# Mutating a nanobody against a DUF3630 family protein

The target is a DUF3630 family protein from Bacteroidota.

Target sequence: MEISFQQIILPNNCIVNKNVFSTYDPEIEYSEEKSLAYLQEDLLQLEFKNLNLVIDLGWYGESRGNLGAFKIYVIKDFDWENPIKIETSKSQKEITLKLEQILSEIPN

Starting nanobody, numbered sequentially rather than by an antibody scheme: QLQLVESGGGLVQAGGSMRLSCAASGTLDIGAVGWHRQAPGKQRELVAKIDGDDTWYDDSVKGRFTISRDNTKNTVYLQMNSLKVEDTAVYYCAAHLKGNLKGSYWGQGTQVTVSS

Modelled complex:
């Protein structure tokens, strides 16, 4: 099994604040060692300054990877208490598709 | 920890001016700062943001409101001119920590009431 950075086509109007989001999927080929290496709350953060929008992807829950999930928070206007969207999945492939759908909806 | 304290709100006649202050206290440096407002029965909305030298304004306040920062006082200001009754709201400042957009800190709010 080979783990790499997840390829994602990014819109022109975003700033990449962090991206260590990998292809590792604990549902497909679980490994405690790999989960500790590749899963954390701060995996990817994109900023759209002209829209006052932040997209934040991380792994939340058990750090060993078997009781947690990926989550995407879409935050507008500093309001982390009321995200405009939350997506959740234990599947790396599914959360990647959800991320791509969110990005396709960002206004130019 | 970081604490934000708004001041400067009150009652003002339409056409008047008012300046709000957002003072940051604590050991952590603030980054981007936004002024938000919430009118009765409406959702809270961002009206102005300052991020380094960059400013942003909502169309409803552009040309009337000016956001500025005094780094020596760790304070952000909102100068509000040509006030309208529609500007009546509780005004909140919110900030990210410098270099960290995950999460935000909010003040308690200050009431601005514009009378006709």
């Amino acid at each position: 099994m080979e783990i790499s950075f997840q390829q994602i086509i990014l819109p022109n109007n975003c700033i990449v604040n962090k991206n260590v989001f990998s292809t590792y999927d604990p549902e497909i080929e679980y490994s405690e060692e790999k989960s500790l290496a590749y899963l954390q709350e701060d995996l990817l953060q994109l900023e759209f300054k002209n829209l006052n929008l932040v997209i934040d992807l991380g792994w939340y829950g058990e750090s060993r990877g078997n009781l947690g999930a990926f989550k995407i928070y879409v935050i507008k206007d500093f309001d982390w208490e009321n995200p405009i969207k939350i997506e959740t999945s234990k599947s790396q492939k599914e959360i990647t598709l959800k991320l791509e759908q969110i990005l396709s909806e960002i206004p130019n | 920890q970081l604490q934000l304290v708004e001041s400067g709100g009150g009652l003002v006649q339409a056409g008047g001016s008012m300046r709000l202050s957002c003072a940051a206290s604590g050991t952590l440096d603030i980054g981007a700062v936004g002024w938000h407002r919430q009118a009765p029965g409406k959702q809270r909305e961002l009206v102005a943001k300052i991020d380094g030298d960059d400013t942003w304004y909502d169309d409803s306040v552009k040309g009337r409101f000016t956001i500025s920062r005094d780094n020596t006082k760790n304070t952000v200001y909102l100068q509000m001119n040509s006030l309208k009754v529609e500007d009546t709201a509780v005004y909140y400042c919110a900030a990210h920590l410098k270099g960290n957009l995950k999460g935000s800190y909010w003040g308690q709010g200050t009431q601005v009431t514009v009378s006709s």

Every structure and every verdict on binding here comes from computation, not measurement.

## Design 1: S104A

The binder's S104, in CDR3, rests against target F78 and hydrogen-bonds to its backbone. Built from the starting nanobody, the S104A variant is predicted to be the stronger binder and becomes the current lead. Alanine loses the hydrogen bond but keeps the packing, which suggests that a small nonpolar group suits this spot better than a hydroxyl.

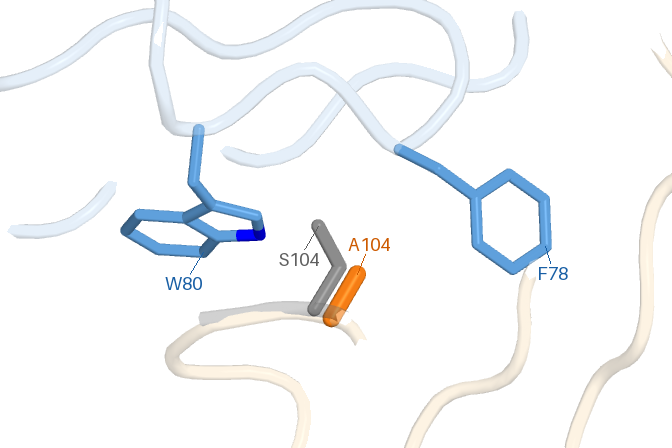
S104A beside target F78 and W80, with the old side chain in gray, the new one in orange and target residues in blue. The close-ups each come from a single predicted structure, whose polar contacts are dashed; the text follows the consensus of the predictions, so the two can differ.

## Design 2: D51R, L101W and G103Y

D51, in CDR2, forms a salt bridge with target K49 but lies near the like-charged target E47. In CDR3, L101 packs against target E47 and makes a backbone hydrogen bond to target W80, which the binder's G103 grazes. Together, D51R, L101W and G103Y are predicted to make binding far looser than the current lead's. No reliable complex emerges. Added bulk may be responsible, but no single mutation can be blamed.

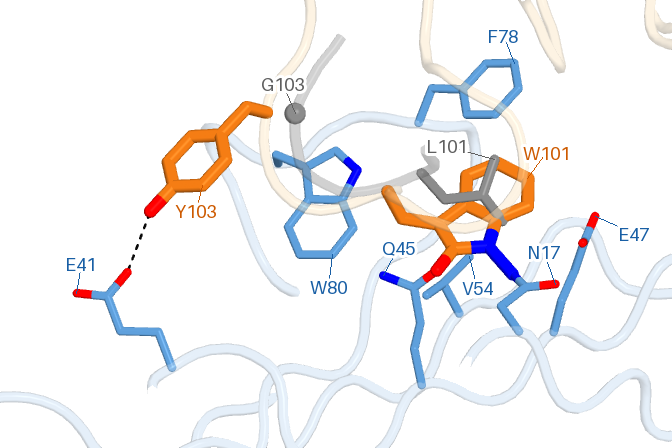
L101W and G103Y near target Q45, E47, F78 and W80.

## Design 3: G34E

G34, in CDR1, only brushes target F78. The computed affinity conferred by G34E trails that of the current lead by a wide margin. The binder cannot be placed with confidence, perhaps because a charged side chain has neither room nor a partner beside the aromatic ring.

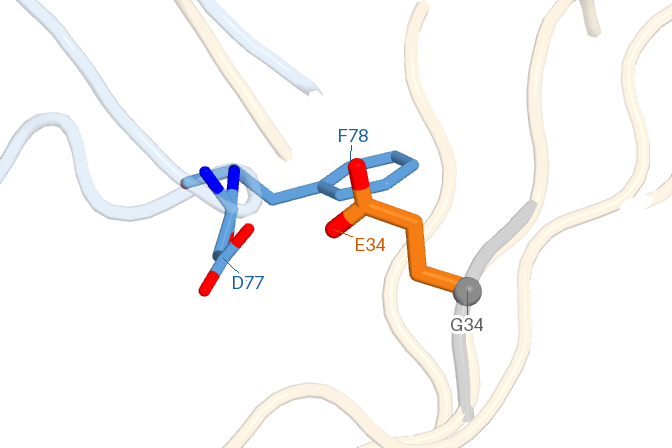
G34E laid onto the earlier pose, beside target D77 and F78.

## Design 4: H96G

H96, in CDR3, packs against target F78. Carrying H96G, the binder is impaired in predicted binding, so the current lead stays. Glycine scarcely reaches F78, and the binder's L101 trades its contacts with target E47 and W80 for target K18 and Q45. Removing the ring probably costs packing and lets the loop shift.

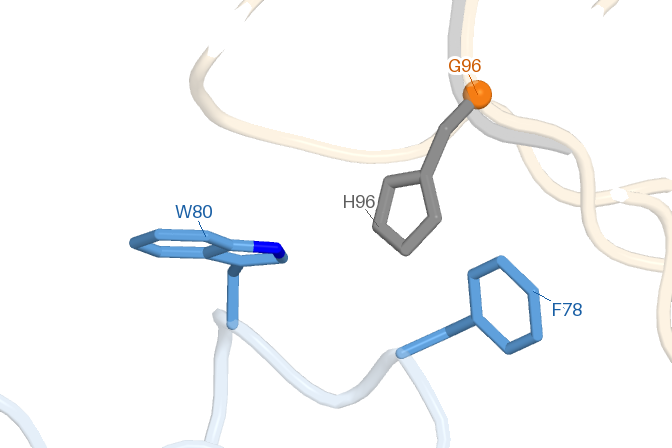
H96G beside target F78 and W80.

## Design 5: A104M

The CDR3 residue A104 sits against target F78. The A104M variant is expected to bind far worse than the current lead. It yields no dependable pose. Methionine is nonpolar like alanine, so its length is the likely problem.

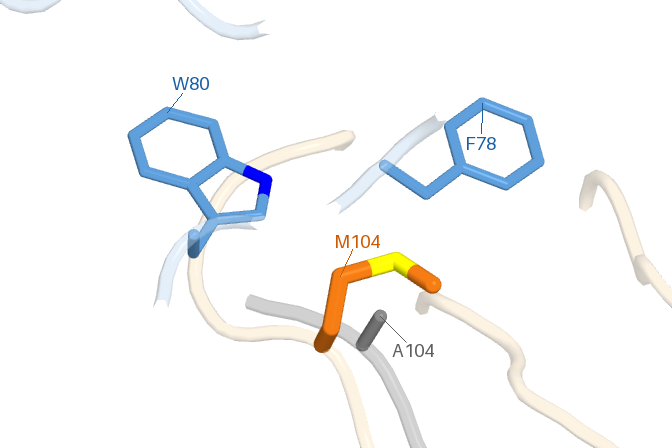
A104M beside target F78 and W80.

## Design 6: A95W, G103Q and A104L

Within CDR3, A95 lightly contacts target F78, G103 grazes target W80, and A104 packs against target F78. The variant with A95W, G103Q and A104L is modelled as a much weaker binder than the current lead. Its placement is uncertain. Each mutation enlarges a small residue, so crowding is plausible, though their effects cannot be separated.

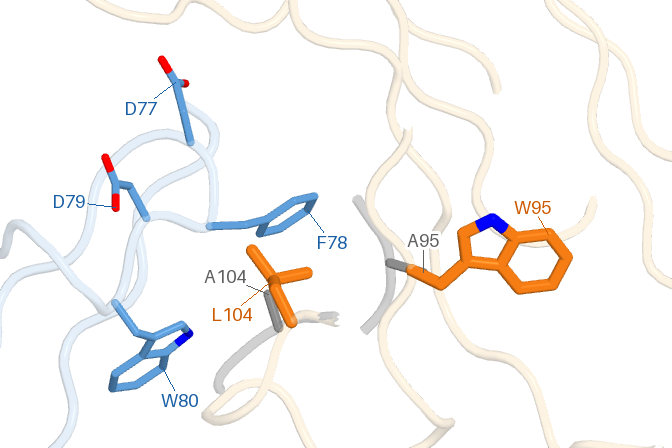
A104L and A95W near target D77, F78, D79 and W80.

## Design 7: A32T

A32, in CDR1, also lies against target F78. Built from the current lead, the A32T variant is predicted to be by far the weaker binder. No convincing complex forms, suggesting that even threonine's modest, branched and partly polar side chain fits poorly here.

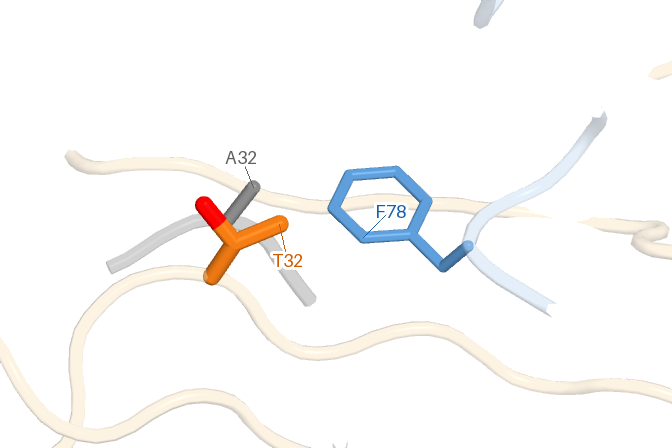
A32T beside target F78.

## Design 8: H96Y

The ring of the binder's H96 contacts target F78. H96Y is predicted to make the binder tighter, and this design becomes the current lead. Tyrosine keeps the F78 contact and adds both packing and a hydrogen bond with target W80. Elsewhere, the binder's L101 gains a backbone hydrogen bond to target Q45, and its W106 meets target D79. The longer aromatic side chain probably helps by spanning both target rings.

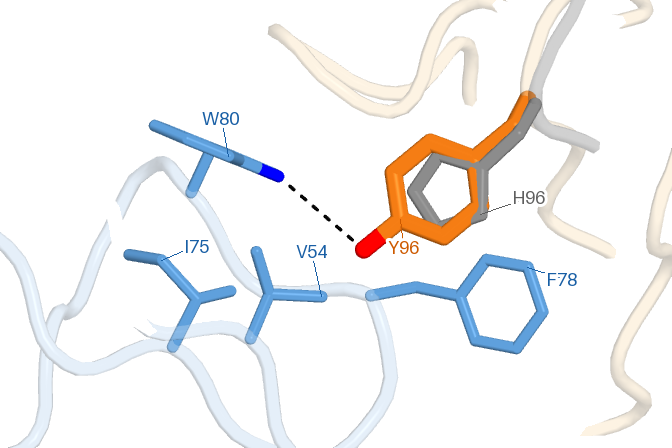
H96Y among target V54, I75, F78 and W80.

## Design 9: I30T

I30, in CDR1, makes no lasting contact with the target. The predicted affinity conferred by I30T falls far below that of the current lead. No trustworthy pose results, and the contacts do not explain why.

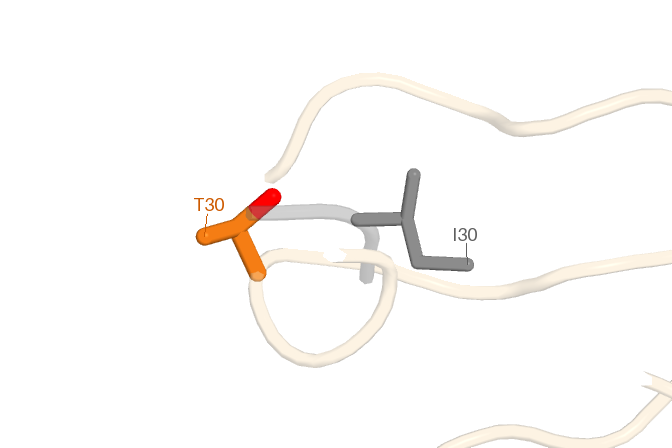
I30T laid onto the earlier pose, with no target residue close enough to draw.

## Design 10: K102Y

K102, in CDR3, forms salt bridges with target D42 and D56. It also hydrogen-bonds to target Y60 and the backbone of target E41, and packs against target D56 and W80. Carrying K102Y, the binder is severely impaired in modelled binding relative to the current lead. It has no well-defined pose, probably because a neutral ring cannot replace a flexible, positive side chain in this acidic patch.

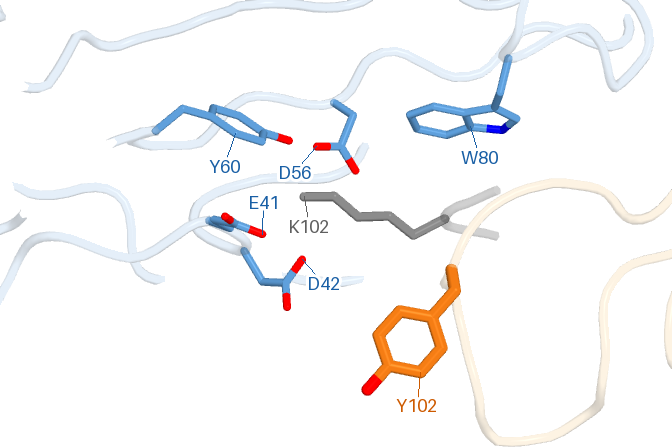
K102Y laid onto the earlier pose, among target E41, D42, D56, Y60 and W80.

## Design 11: D29E

D29, in CDR1, has no consistent partner on the target. The D29E variant is expected to bind about as well as the current lead, and it is not carried forward. Glutamate finds no partner either, as might be expected for a conservative change outside the interface.

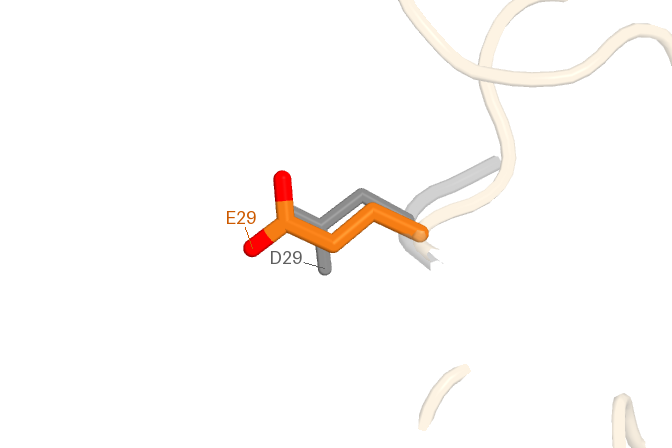
D29E, with no target residue close enough to draw.

## Design 12: L28G, I30T and W56Q

L28 and I30, in CDR1, lack stable target contacts, while W56, in CDR2, leans on target N52. The variant with L28G, I30T and W56Q is predicted to be a stronger binder and becomes the current lead, with all three mutations.

The binder's Q56 hydrogen-bonds to target N52 and the backbone of target K49, and the binder's own K49 gains packing against N52. Its G28 and T30 remain uninvolved. An amide plausibly suits this polar edge better than tryptophan, but no design isolates W56Q. I30T, very damaging alone, is tolerated in this combination for reasons the contacts do not reveal.

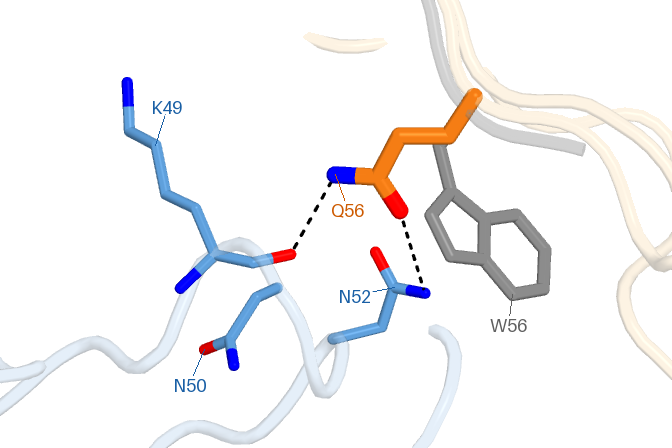
W56Q beside target K49, N50 and N52.

## Design 13: K98L

K98 lies in CDR3 without steadily touching the target. Built from the current lead, the K98L variant is computed to be much the weaker binder. No reliable complex appears. Lost contacts cannot account for this, although an effect on loop shape is possible.

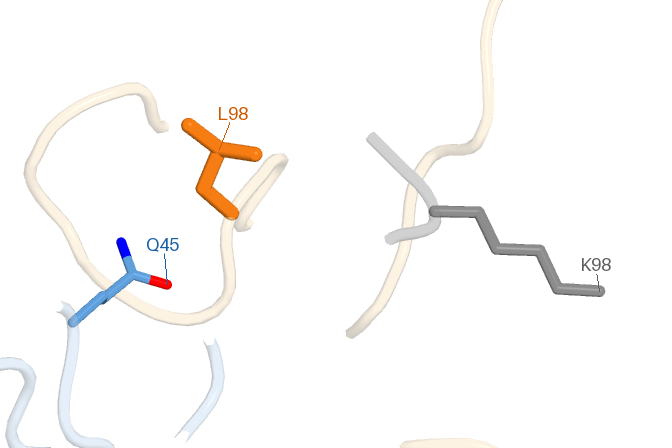
K98L laid onto the earlier pose, near target Q45.

## Design 14: Y96H

The binder's Y96 packs against target F78 and W80 and hydrogen-bonds to the latter. Y96H is predicted to make binding looser than the current lead's. Histidine retains only the F78 contact, supporting the idea that tyrosine's advantage lies in reaching W80.

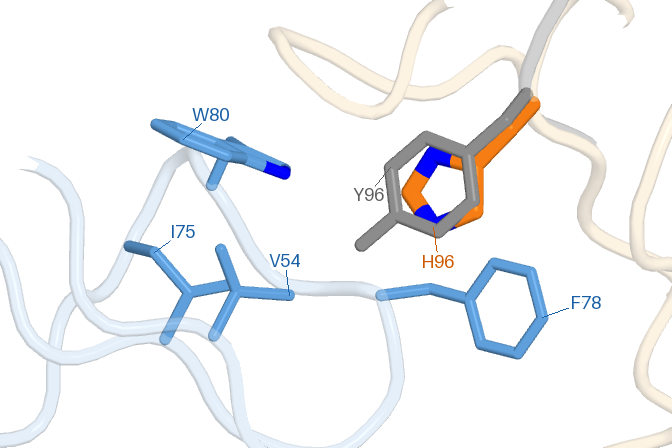
Y96H among target V54, I75, F78 and W80.

## Design 15: A104M

The binder's A104 still rests against target F78, now in a lead that includes Y96 and Q56. The modelled affinity conferred by A104M lags far behind that of the current lead. As in design 5, no credible pose emerges, so the apparent size limit holds in both backgrounds.

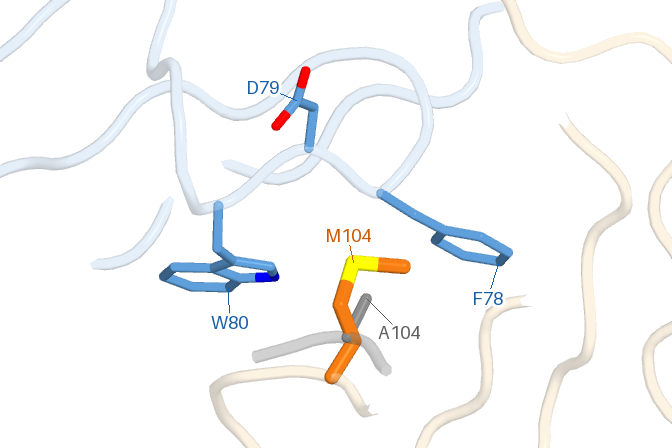
A104M beside target F78, D79 and W80.

## Design 16: D51K, Y96K and L101I

The binder's D51 pairs with target K49, its Y96 spans target F78 and W80, and its L101 contacts target E47 and W80. Carrying D51K, Y96K and L101I, the binder is greatly impaired in predicted binding relative to the current lead. Its position on the target is unresolved. Reversing a salt-bridging charge and removing an aromatic ring could both contribute, but neither is tested alone.

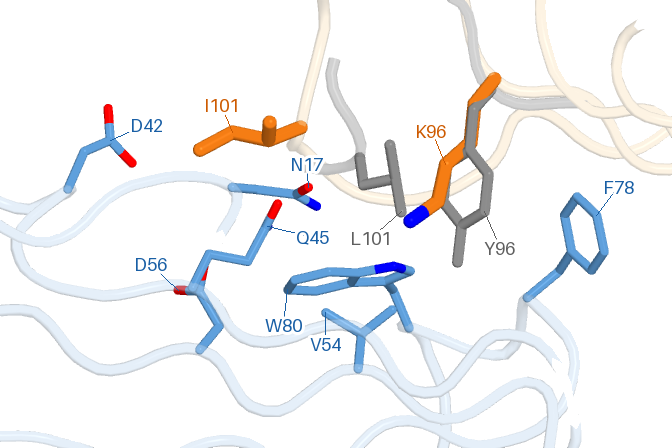
L101I and Y96K laid onto the earlier pose, near target Q45, V54, F78 and W80.

## Design 17: G103I

G103, in CDR3, makes only glancing contact with target W80. The G103I variant is expected to bind far worse than the current lead. Like the earlier variants that replace this glycine, it gives no dependable pose. The loop may need glycine's backbone freedom, or may lack room for a side chain.

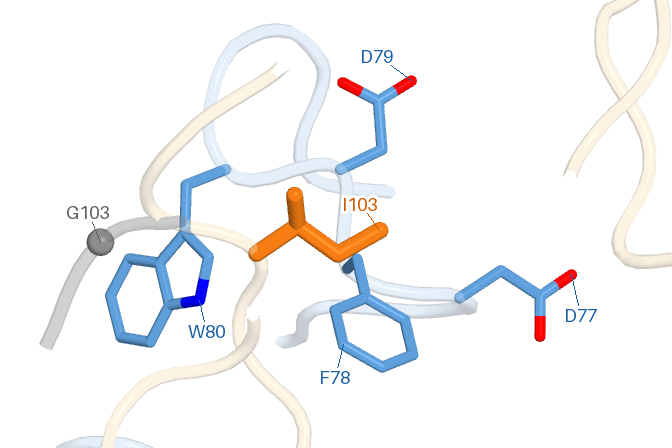
G103I laid onto the earlier pose, beside target D77, F78, D79 and W80.

## Design 18: T30V, Y96Q and L101T

The binder's T30 has no regular target contact, its Y96 engages target F78 and W80, and its L101 meets target E47 and W80. The variant with T30V, Y96Q and L101T is predicted to be a weaker binder than the current lead.

V30 stays out of contact, while Q96 keeps the F78 contact and the hydrogen bond to W80 but no longer packs against W80. T101 exchanges leucine's contacts for a backbone hydrogen bond to target Q45. The binder's N100 now meets target N17 and K18, and its R44 loses a salt bridge with target D79. Reduced nonpolar packing may explain the decline, though the blame cannot be divided.

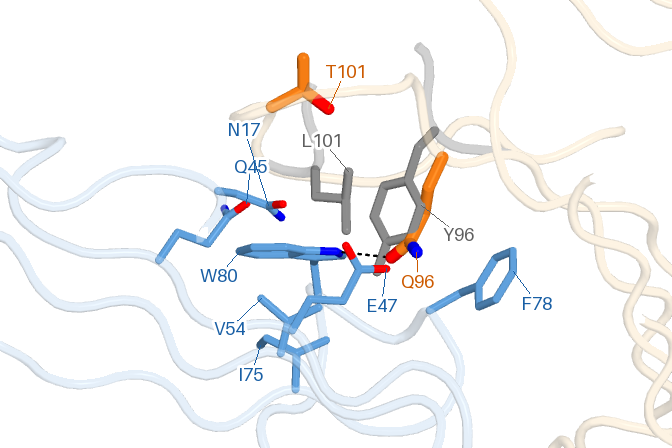
Y96Q and L101T near target N17, Q45, E47, F78 and W80.

## Design 19: A32Y

A32, in CDR1, packs against target F78. Built from the current lead, the A32Y variant is modelled as by far the weaker binder. It cannot be placed reliably. With threonine also disfavored, this position seems to have room for little more than a methyl group.

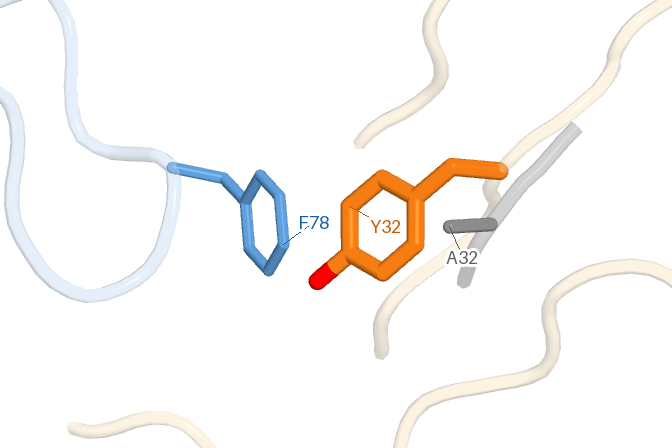
A32Y beside target F78.

## What the target wants from a binder

Design 12 is the best overall, carrying L28G, I30T, W56Q, H96Y and S104A. It is predicted to bind far better than the starting nanobody, with moderate confidence in the modelled interface.

Final sequence: QLQLVESGGGLVQAGGSMRLSCAASGTGDTGAVGWHRQAPGKQRELVAKIDGDDTQYDDSVKGRFTISRDNTKNTVYLQMNSLKVEDTAVYYCAAYLKGNLKGAYWGQGTQVTVSS

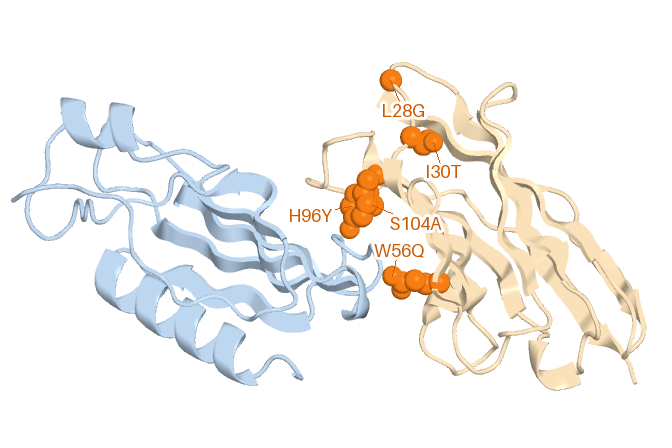
The final complex, with the target in pale blue, the binder in pale orange and the side chains that differ from the start as orange spheres.

The predictions favor a binder that fits closely around target F78. The binder's A32, A94 and A104 supply small nonpolar surfaces there, alongside its H36, K49 and W106. At binder position 96, tyrosine does best among the residues tried, apparently because it also reaches target W80.

Around this aromatic center, the favored design keeps K102 for the acidic target residues D42 and D56, and D51 opposite target K49. It also has L101 against target E47 and a hydrogen-bonding Q56 beside target N52. The evidence for binder positions 51, 56 and 101 comes only from combined mutations.

The predictions argue against enlarging the binder's A32, G34, G103 or A104, removing its ring at 96, or giving up its charge at 102. They also urge caution at binder positions such as 30 and 98, where a mutation can sharply reduce predicted binding even though the residue has no steady contact with the target.